# A minibinder against a Methylorubrum peroxiredoxin

Target, a peroxiredoxin from Methylorubrum: MVVSRTGRFIALACLGWALSAPGRAAETAAPSTTSLYATELKNLQDQPQTLEAYKGKVSVVYFWATWCAPCQIETPKLVRLYDKFKDKGVVVIGIALDNADKVRAFTKKMGVAYPTVYGGTSAIQIGRDLGNDVGAVPFTVILDRDGKVVETIKGDTPDGKLEAILAPLAG

Starting design, an 83-residue minibinder: QPIEDRIFELKIKEAEDGVIYVLITPNGGGIVLSEDEYELLKLLAITNGKEETEFTVEREGRIVTLVPYFVDEKNNIYLFLAQ

Predicted complex (target, then binder):
Amino acid sequence: MVVSRTGRFIALACLGWALSAPGRAAETAAPSTTSLYATELKNLQDQPQTLEAYKGKVSVVYFWATWCAPCQIETPKLVRLYDKFKDKGVVVIGIALDNADKVRAFTKKMGVAYPTVYGGTSAIQIGRDLGNDVGAVPFTVILDRDGKVVETIKGDTPDGKLEAILAPLAG
Amino acid sequence: QPIEDRIFELKIKEAEDGVIYVLITPNGGGIVLSEDEYELLKLLAITNGKEETEFTVEREGRIVTLVPYFVDEKNNIYLFLAQ
Repeated sequence: MVVSRTGRFIALACLGWALSAPGRAAETAAPSTTSLYATELKNLQDQPQTLEAYKGKVSVVYFWATWCAPCQIETPKLVRLYDKFKDKGVVVIGIALDNADKVRAFTKKMGVAYPTVYGGTSAIQIGRDLGNDVGAVPFTVILDRDGKVVETIKGDTPDGKLEAILAPLAG
Repeated sequence: QPIEDRIFELKIKEAEDGVIYVLITPNGGGIVLSEDEYELLKLLAITNGKEETEFTVEREGRIVTLVPYFVDEKNNIYLFLAQ
């Protein structure tokens, strides 16, 4: 085991990080759902699909991957969350940063019933447009019925947090 | 703080439209990188910090830095969150 001899550093205890190069101008823009609804991704049947049909619903948009250990742990919680809220005007939408075979195998194994799409670069850009400036996985966005971002969560979701946010928005 | 809680792994993952570049966090989550960011971190790790000794990660106005840690016999690249 080798310990670095290089300079002093500051650890951040938050669940997310940003990598910066010297001289890069940071650009911050208000979160936008335009790419979320307009981007063509692939569904689990390998068909092109946009998410426009989900406009007007309270939405939990979940960016994840099979290679992401906390994502695998959270998936059963999202399955139960969707079962609880799906008849109350709430949708859970999974956007996987992964390949088709792994996404299909995992969602089948876990009994995922909520809409799931997958992609690569364009799926990453949707997350960036929704406020994932650091590129965290998992990344969770809650949208109200008007498409406003109510909450973003970079990394693991605290137990009960999604239910607490959704309850006043549902129904 | 245990060393395992400060170790990051630099990876390429297959995705639908090519590859994505990822820094795997100690808890197994990820940070998606640009290709340029990936190449800079790879260079840092390969040179064992001789050329670029640190690479900053900015979060909420705080700067955290990664330094080389280990390249294993299968060429997996590990970086260390110093301090």

## The site

The starting design lay against a group of target loops around W67. The binder's K13, I20, V22 and I24 gathered against that tryptophan, and I20 also reached the target's L97 and I124. The binder's third strand made backbone hydrogen bonds, from G28 to the target's A69, G30 to V137, and V32 to G135. The side chain of V32 also rested against the target's I124 and G135.

At one edge, the binder's A15 met the target's D98. Binder E16 lay along the target's Y118 and G119 and formed a salt bridge with K42, while binder D17 sat against G120 and hydrogen-bonded to the backbone of T121. At another edge, the binder's R59 leaned on the target's V134.

All structures and changes in binding described here were computed, and none was measured. Each mutant was made from the best design so far and compared with it.

## The binder's first strand and the region around its fourth

F8Y, in the binder's first strand, left predicted affinity about the same. Neither ring held a lasting contact with the target, so the added hydroxyl had no evident partner there. The binder settled somewhat differently on the target, but the change was not kept.

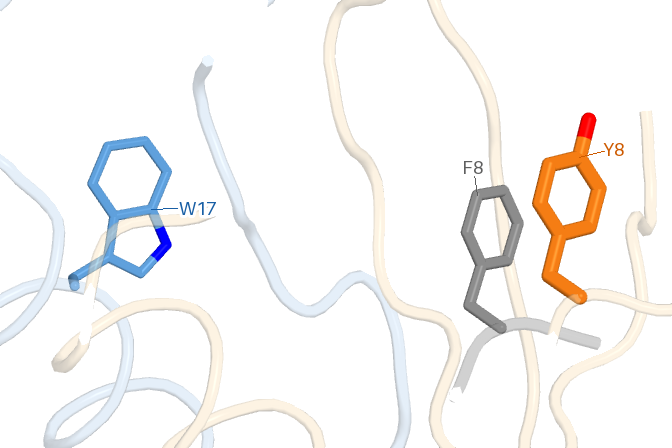
F8Y near the target's W17, with the old side chain in gray, the new one in orange and the target's residue in blue. Here and below, any dashes link polar atoms that lie close in one sampled model; some don't hold up in repeat predictions, and the text doesn't count them.

T53S, in the fourth strand, ranked level with the starting design. Serine retains threonine's hydroxyl and drops its methyl group, and neither residue engaged the target consistently. The binder's placement moved here too, and T53 was retained.

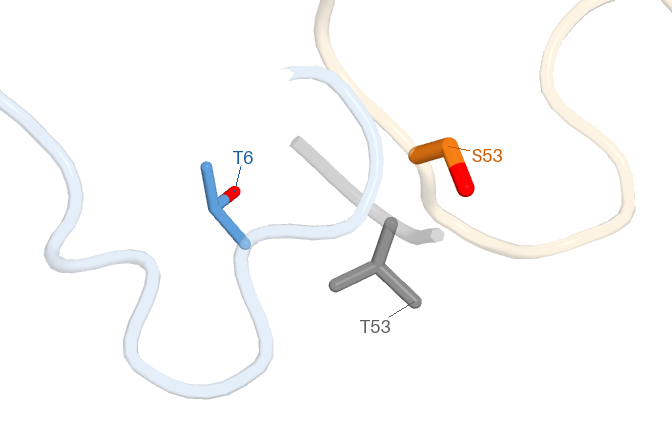
T53S on the binder, shown with the target's T6.

E52P was computed to be neutral. The glutamate, in the loop before the fourth strand, had no regular partner on the target, and the proline only grazed the target's M1 in an altered pose. Proline removes a charge and restricts the backbone, which this loop appeared to tolerate without benefit. The starting design remained the best design so far.

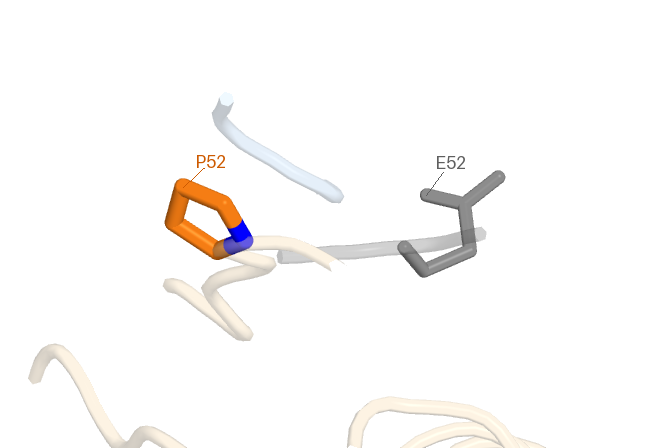
E52P, with the old binder laid onto the new pose and no target residue close enough to be drawn.

R59Y, in the fourth strand, raised predicted affinity. The arginine had rested against the target's V134, whereas the tyrosine made no persistent contact with the target. The binder repositioned, its E58 took over the contact with V134, and its I20 came away from the target's W67. Replacing a long, flexible cation with an aromatic ring may have favored a better seating of the whole binder, but that is an inference, and the contacts do not settle the cause. R59Y was carried forward.

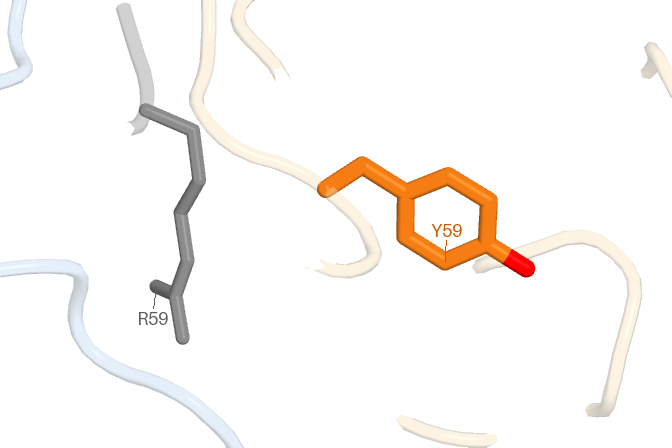
R59Y, with the old binder laid onto the new pose and no target residue near enough to show.

Adding E51L gave neither a better nor a poorer predicted binder than R59Y alone. This loop position stayed clear of the target as either glutamate or leucine. A hydrophobic side chain generally helps when it has a surface to bury against, and the target offered none here, so E51 stayed.

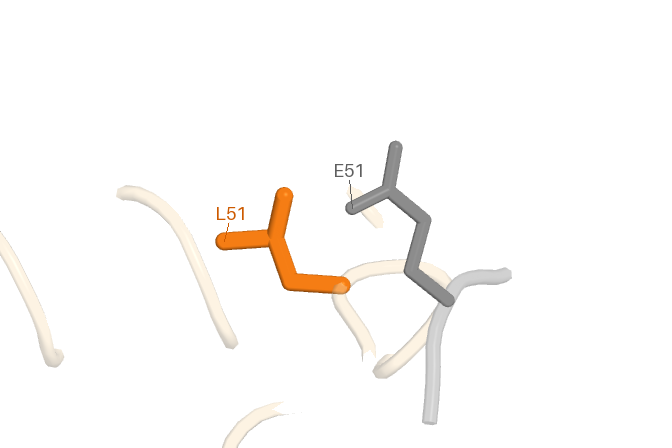
E51L in a binder loop, with no target residue within drawing range.

T53S, tried again on the R59Y background, once more made no appreciable difference to the ranking. Both side chains still lacked a stable contact with the target, suggesting that the methyl group mattered little in either setting. The change was set aside.

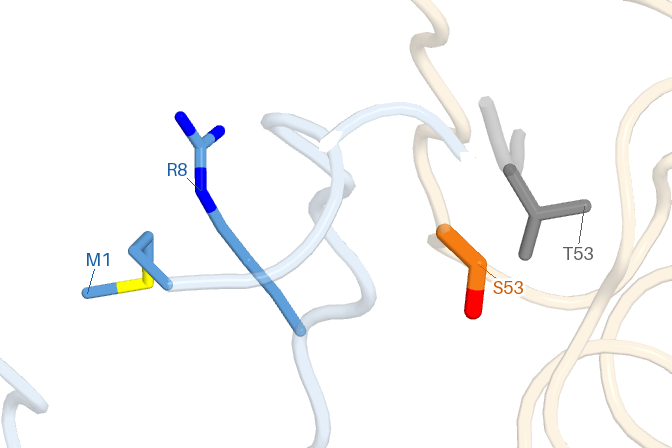
T53S on the R59Y background, shown with the target's M1 and R8.

## The W67 face and the rest of the binder's sheet

E14K, in the first strand, had essentially no effect on predicted affinity. Glutamate and lysine both only brushed the target's D98 and N99. Reversing a charge near an aspartate might look useful, but no salt bridge formed, and the change was dropped.

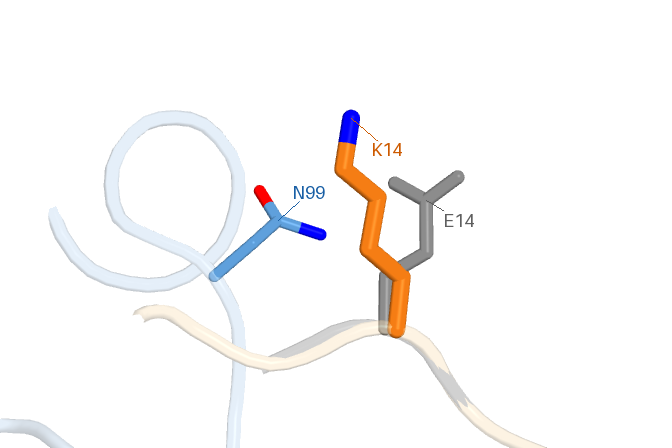
E14K beside the target's N99.

G30Q, in the third strand, was predicted to destabilize the complex severely. The glycine had made a backbone hydrogen bond with the target's V137, close to the loop running from W67 to P70. With glutamine, no reliable bound arrangement emerged, so there were no new contacts to interpret. The likely explanation is steric: glycine lets a backbone approach very closely, and a glutamine side chain may have had no room there. G30 was retained.

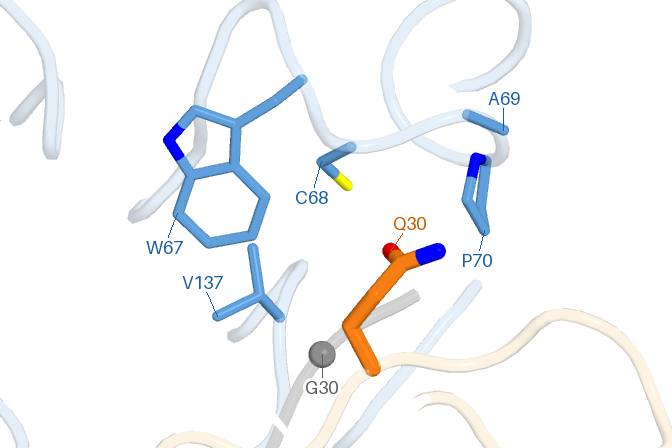
G30Q among the target's W67, C68, A69, P70 and V137.

I77R, in the sixth strand, was computed to be favorable. Neither isoleucine nor arginine was in sustained contact with the target, so the contacts do not explain the gain. Exchanging a hydrophobic side chain for a charged one could have acted through the binder's own fold or its overall charge, though neither idea was tested. R59Y+I77R became the best design so far.

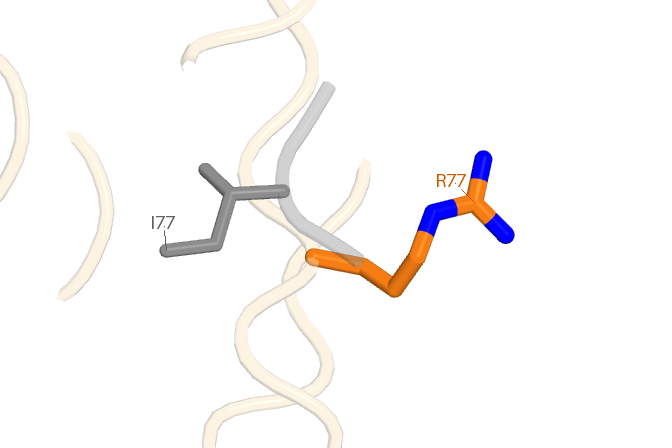
I77R in the binder's sixth strand, with no target residue close enough to appear.

## The fourth strand and the N-terminal ends of both chains

E54R ranked alongside R59Y+I77R. In that design, the binder's fourth strand ran along the target's N-terminal residues, with E54 making backbone hydrogen bonds to M1 and V3 and lying against V2. Arginine preserved all of this despite its opposite charge, as would be expected of a pairing made through the main chain. The change was not adopted.

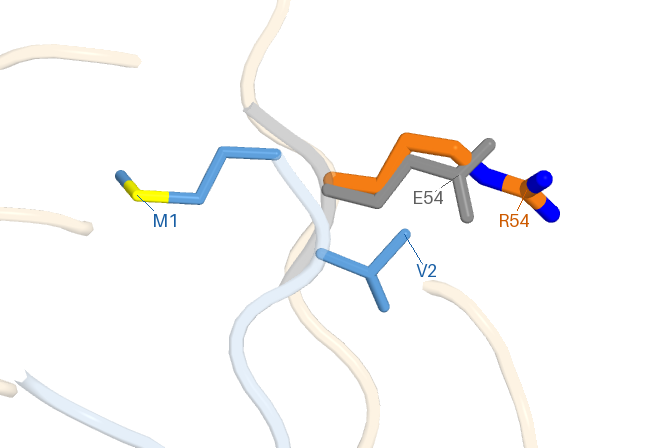
E54R alongside the target's M1 and V2.

E54K likewise left predicted affinity where it was. Lysine kept the backbone bonds to the target's M1 and V3 but gave up the contact with V2. Elsewhere, the binder's E52 lost a backbone bond to M1, and its D17 lost a hydrogen bond to the target's T121. With glutamate, arginine and lysine performing alike, position 54 seemed to depend more on its backbone than on its charge. E54 stayed.

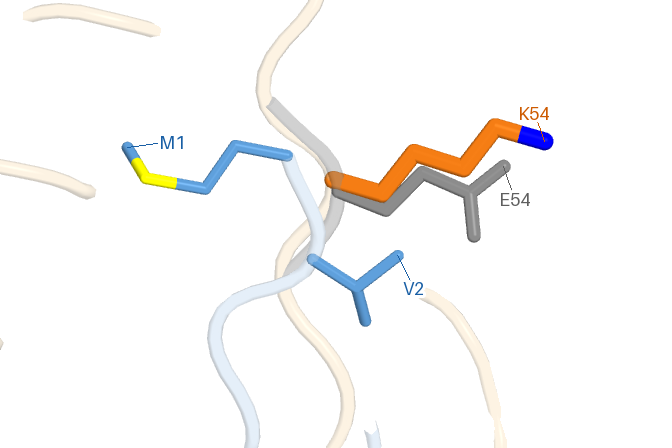
E54K with the target's M1 and V2.

D5E, in a loop near the binder's own N terminus, was predicted neither to stabilize nor to destabilize the complex. It lengthened an acidic side chain that had no dependable target contact before or after. The binder's D17 again lost a hydrogen bond to T121, at no evident cost, and the change was left out.

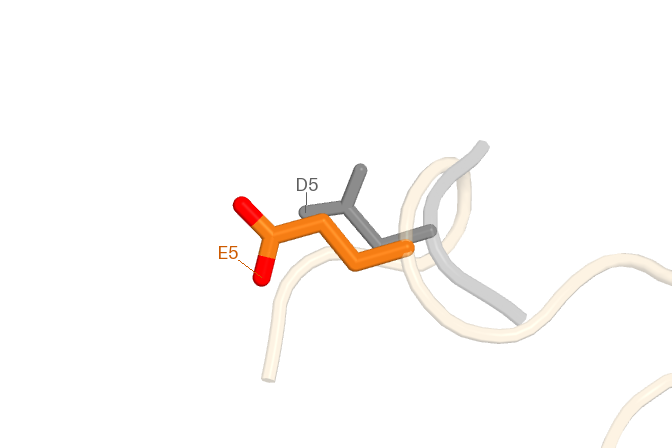
D5E in the binder, with no target residue near enough to be drawn.

## Positions around the rim of the site

N27R, in the loop before the third strand, was an equivalent predicted binder to the best design so far. Asparagine had skimmed the target's A69, P70 and D156, and the longer, positive arginine formed a salt bridge with D156. Meanwhile, the binder's D17 lost hydrogen bonds to the target's T121 and the backbone of G120. Those losses may have offset the bridge, or an ion pair competing with water may simply have been worth little. N27 was kept.

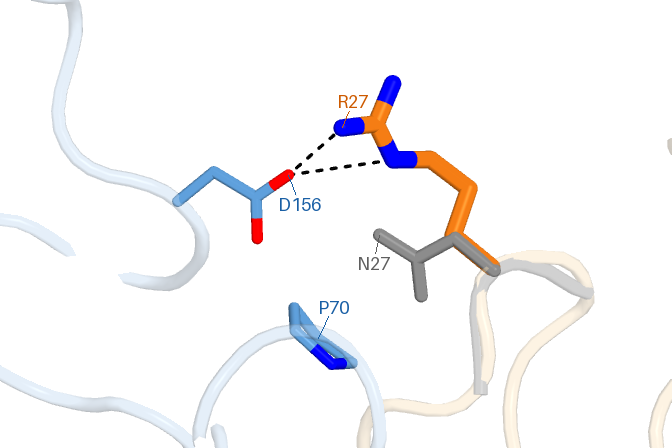
N27R near the target's P70 and D156.

T53D did not move the ranking appreciably. On this background the threonine lightly touched the target's M1 and V3, and aspartate lost even that. The binder's V32 backbone bond and E37 packing with the target's R5 also disappeared, as did a D17 hydrogen bond to T121. These contacts appeared individually dispensable, but the change offered nothing and was not kept.

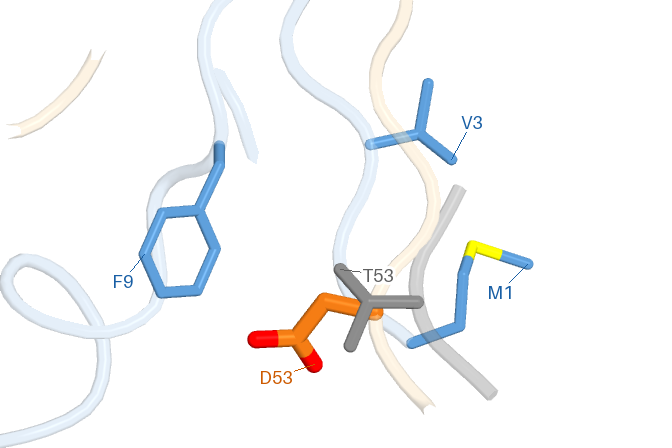
T53D with the target's M1, V3 and F9.

K13Q, in the first strand, was computed to be neither favorable nor unfavorable. Glutamine lay against the target's W67 as lysine had. A lysine beside a tryptophan can suggest a cation–π interaction, but the neutral replacement implied that the charge was not needed. The best design so far stood.

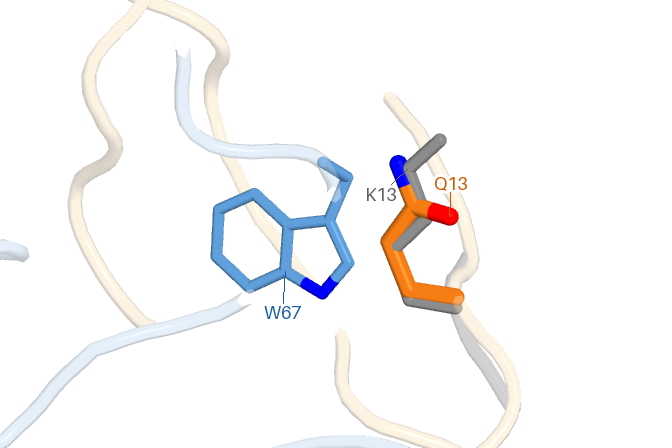
K13Q against the target's W67.

With E14D, predicted affinity was again about unchanged. The shorter acid had the same faint contact with the target's D98 and N99, and the binder's D17 lost its bond to the G120 backbone. Taken with E14K, this suggested that neither charge nor length mattered much here, and E14 remained.

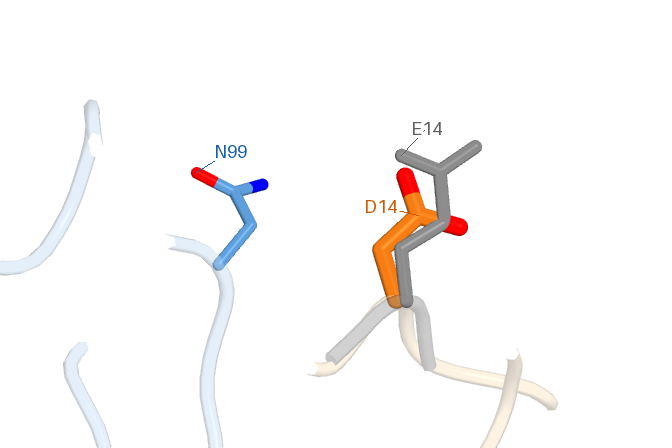
E14D next to the target's N99.

K13V ranked on a par with the best design so far. The short, branched valine still reached the target's W67. The binder's E14 gained a backbone hydrogen bond with the target's N99, while its D17 lost bonds to T121 and the G120 backbone. Lysine, glutamine and valine all offer aliphatic carbon to the ring, which may be all this contact required. The change was not carried forward.

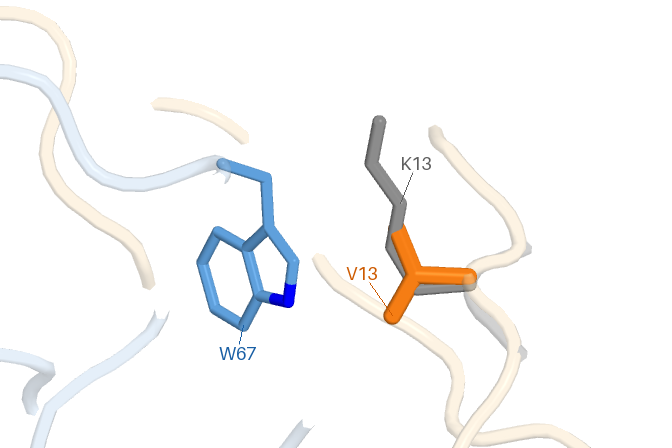
K13V beside the target's W67.

## The whole complex

The best design overall was R59Y+I77R: QPIEDRIFELKIKEAEDGVIYVLITPNGGGIVLSEDEYELLKLLAITNGKEETEFTVEYEGRIVTLVPYFVDEKNNRYLFLAQ

It ranked far higher than the starting design, and its interface was predicted with confidence. It retained the third-strand backbone bonds and most of the packing around the target's W67. It also engaged the target's N terminus: the binder's E52, E54 and T56 paired with the backbone from M1 to R5, L40 and F55 covered V3, and L33, E37 and V57 lay against R5, with E37 forming a salt bridge. Neither changed side chain was itself a steady part of this interface.

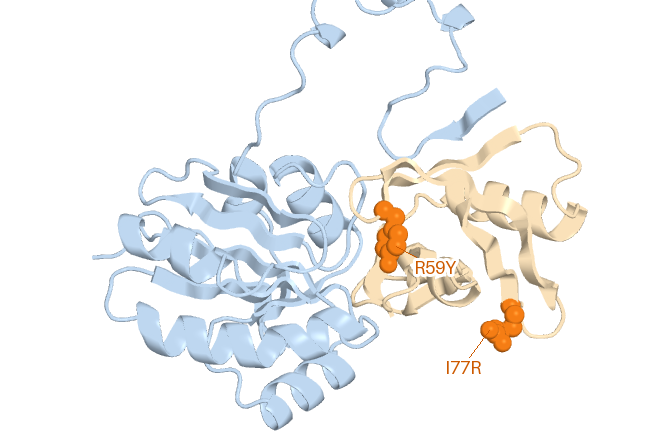
The final complex, with the target in pale blue, the binder in pale orange and the changed side chains, Y59 and R77, as orange spheres.

## What this target wants from a binder

The predictions favor a binder strand that comes close enough to bond with the backbone of the target's A69, G135 and V137, with glycine at binder position 30. Glutamine there was the only large predicted loss, so bulk at that position is the main thing to avoid.

The best model placed nonpolar binder side chains over the target's hydrophobic surface: V22 and I24 on W67, I20 on L97 and I124, and V32 on I124. It also set acidic E16 and E37 opposite the target's K42 and R5. These positions were never varied, so their support comes from the modelled structure alone. Position 13 accepted lysine, glutamine or valine against W67, and position 54 paired with the target's N terminus with either charge.

The predictions also favor tyrosine over arginine at binder position 59 and arginine over isoleucine at 77, apparently for indirect reasons. They give little reason to pursue charge changes at 14, 53 or 54, a salt bridge from 27 to the target's D156, or the hydrogen bonds from D17 that came and went without altering predicted affinity.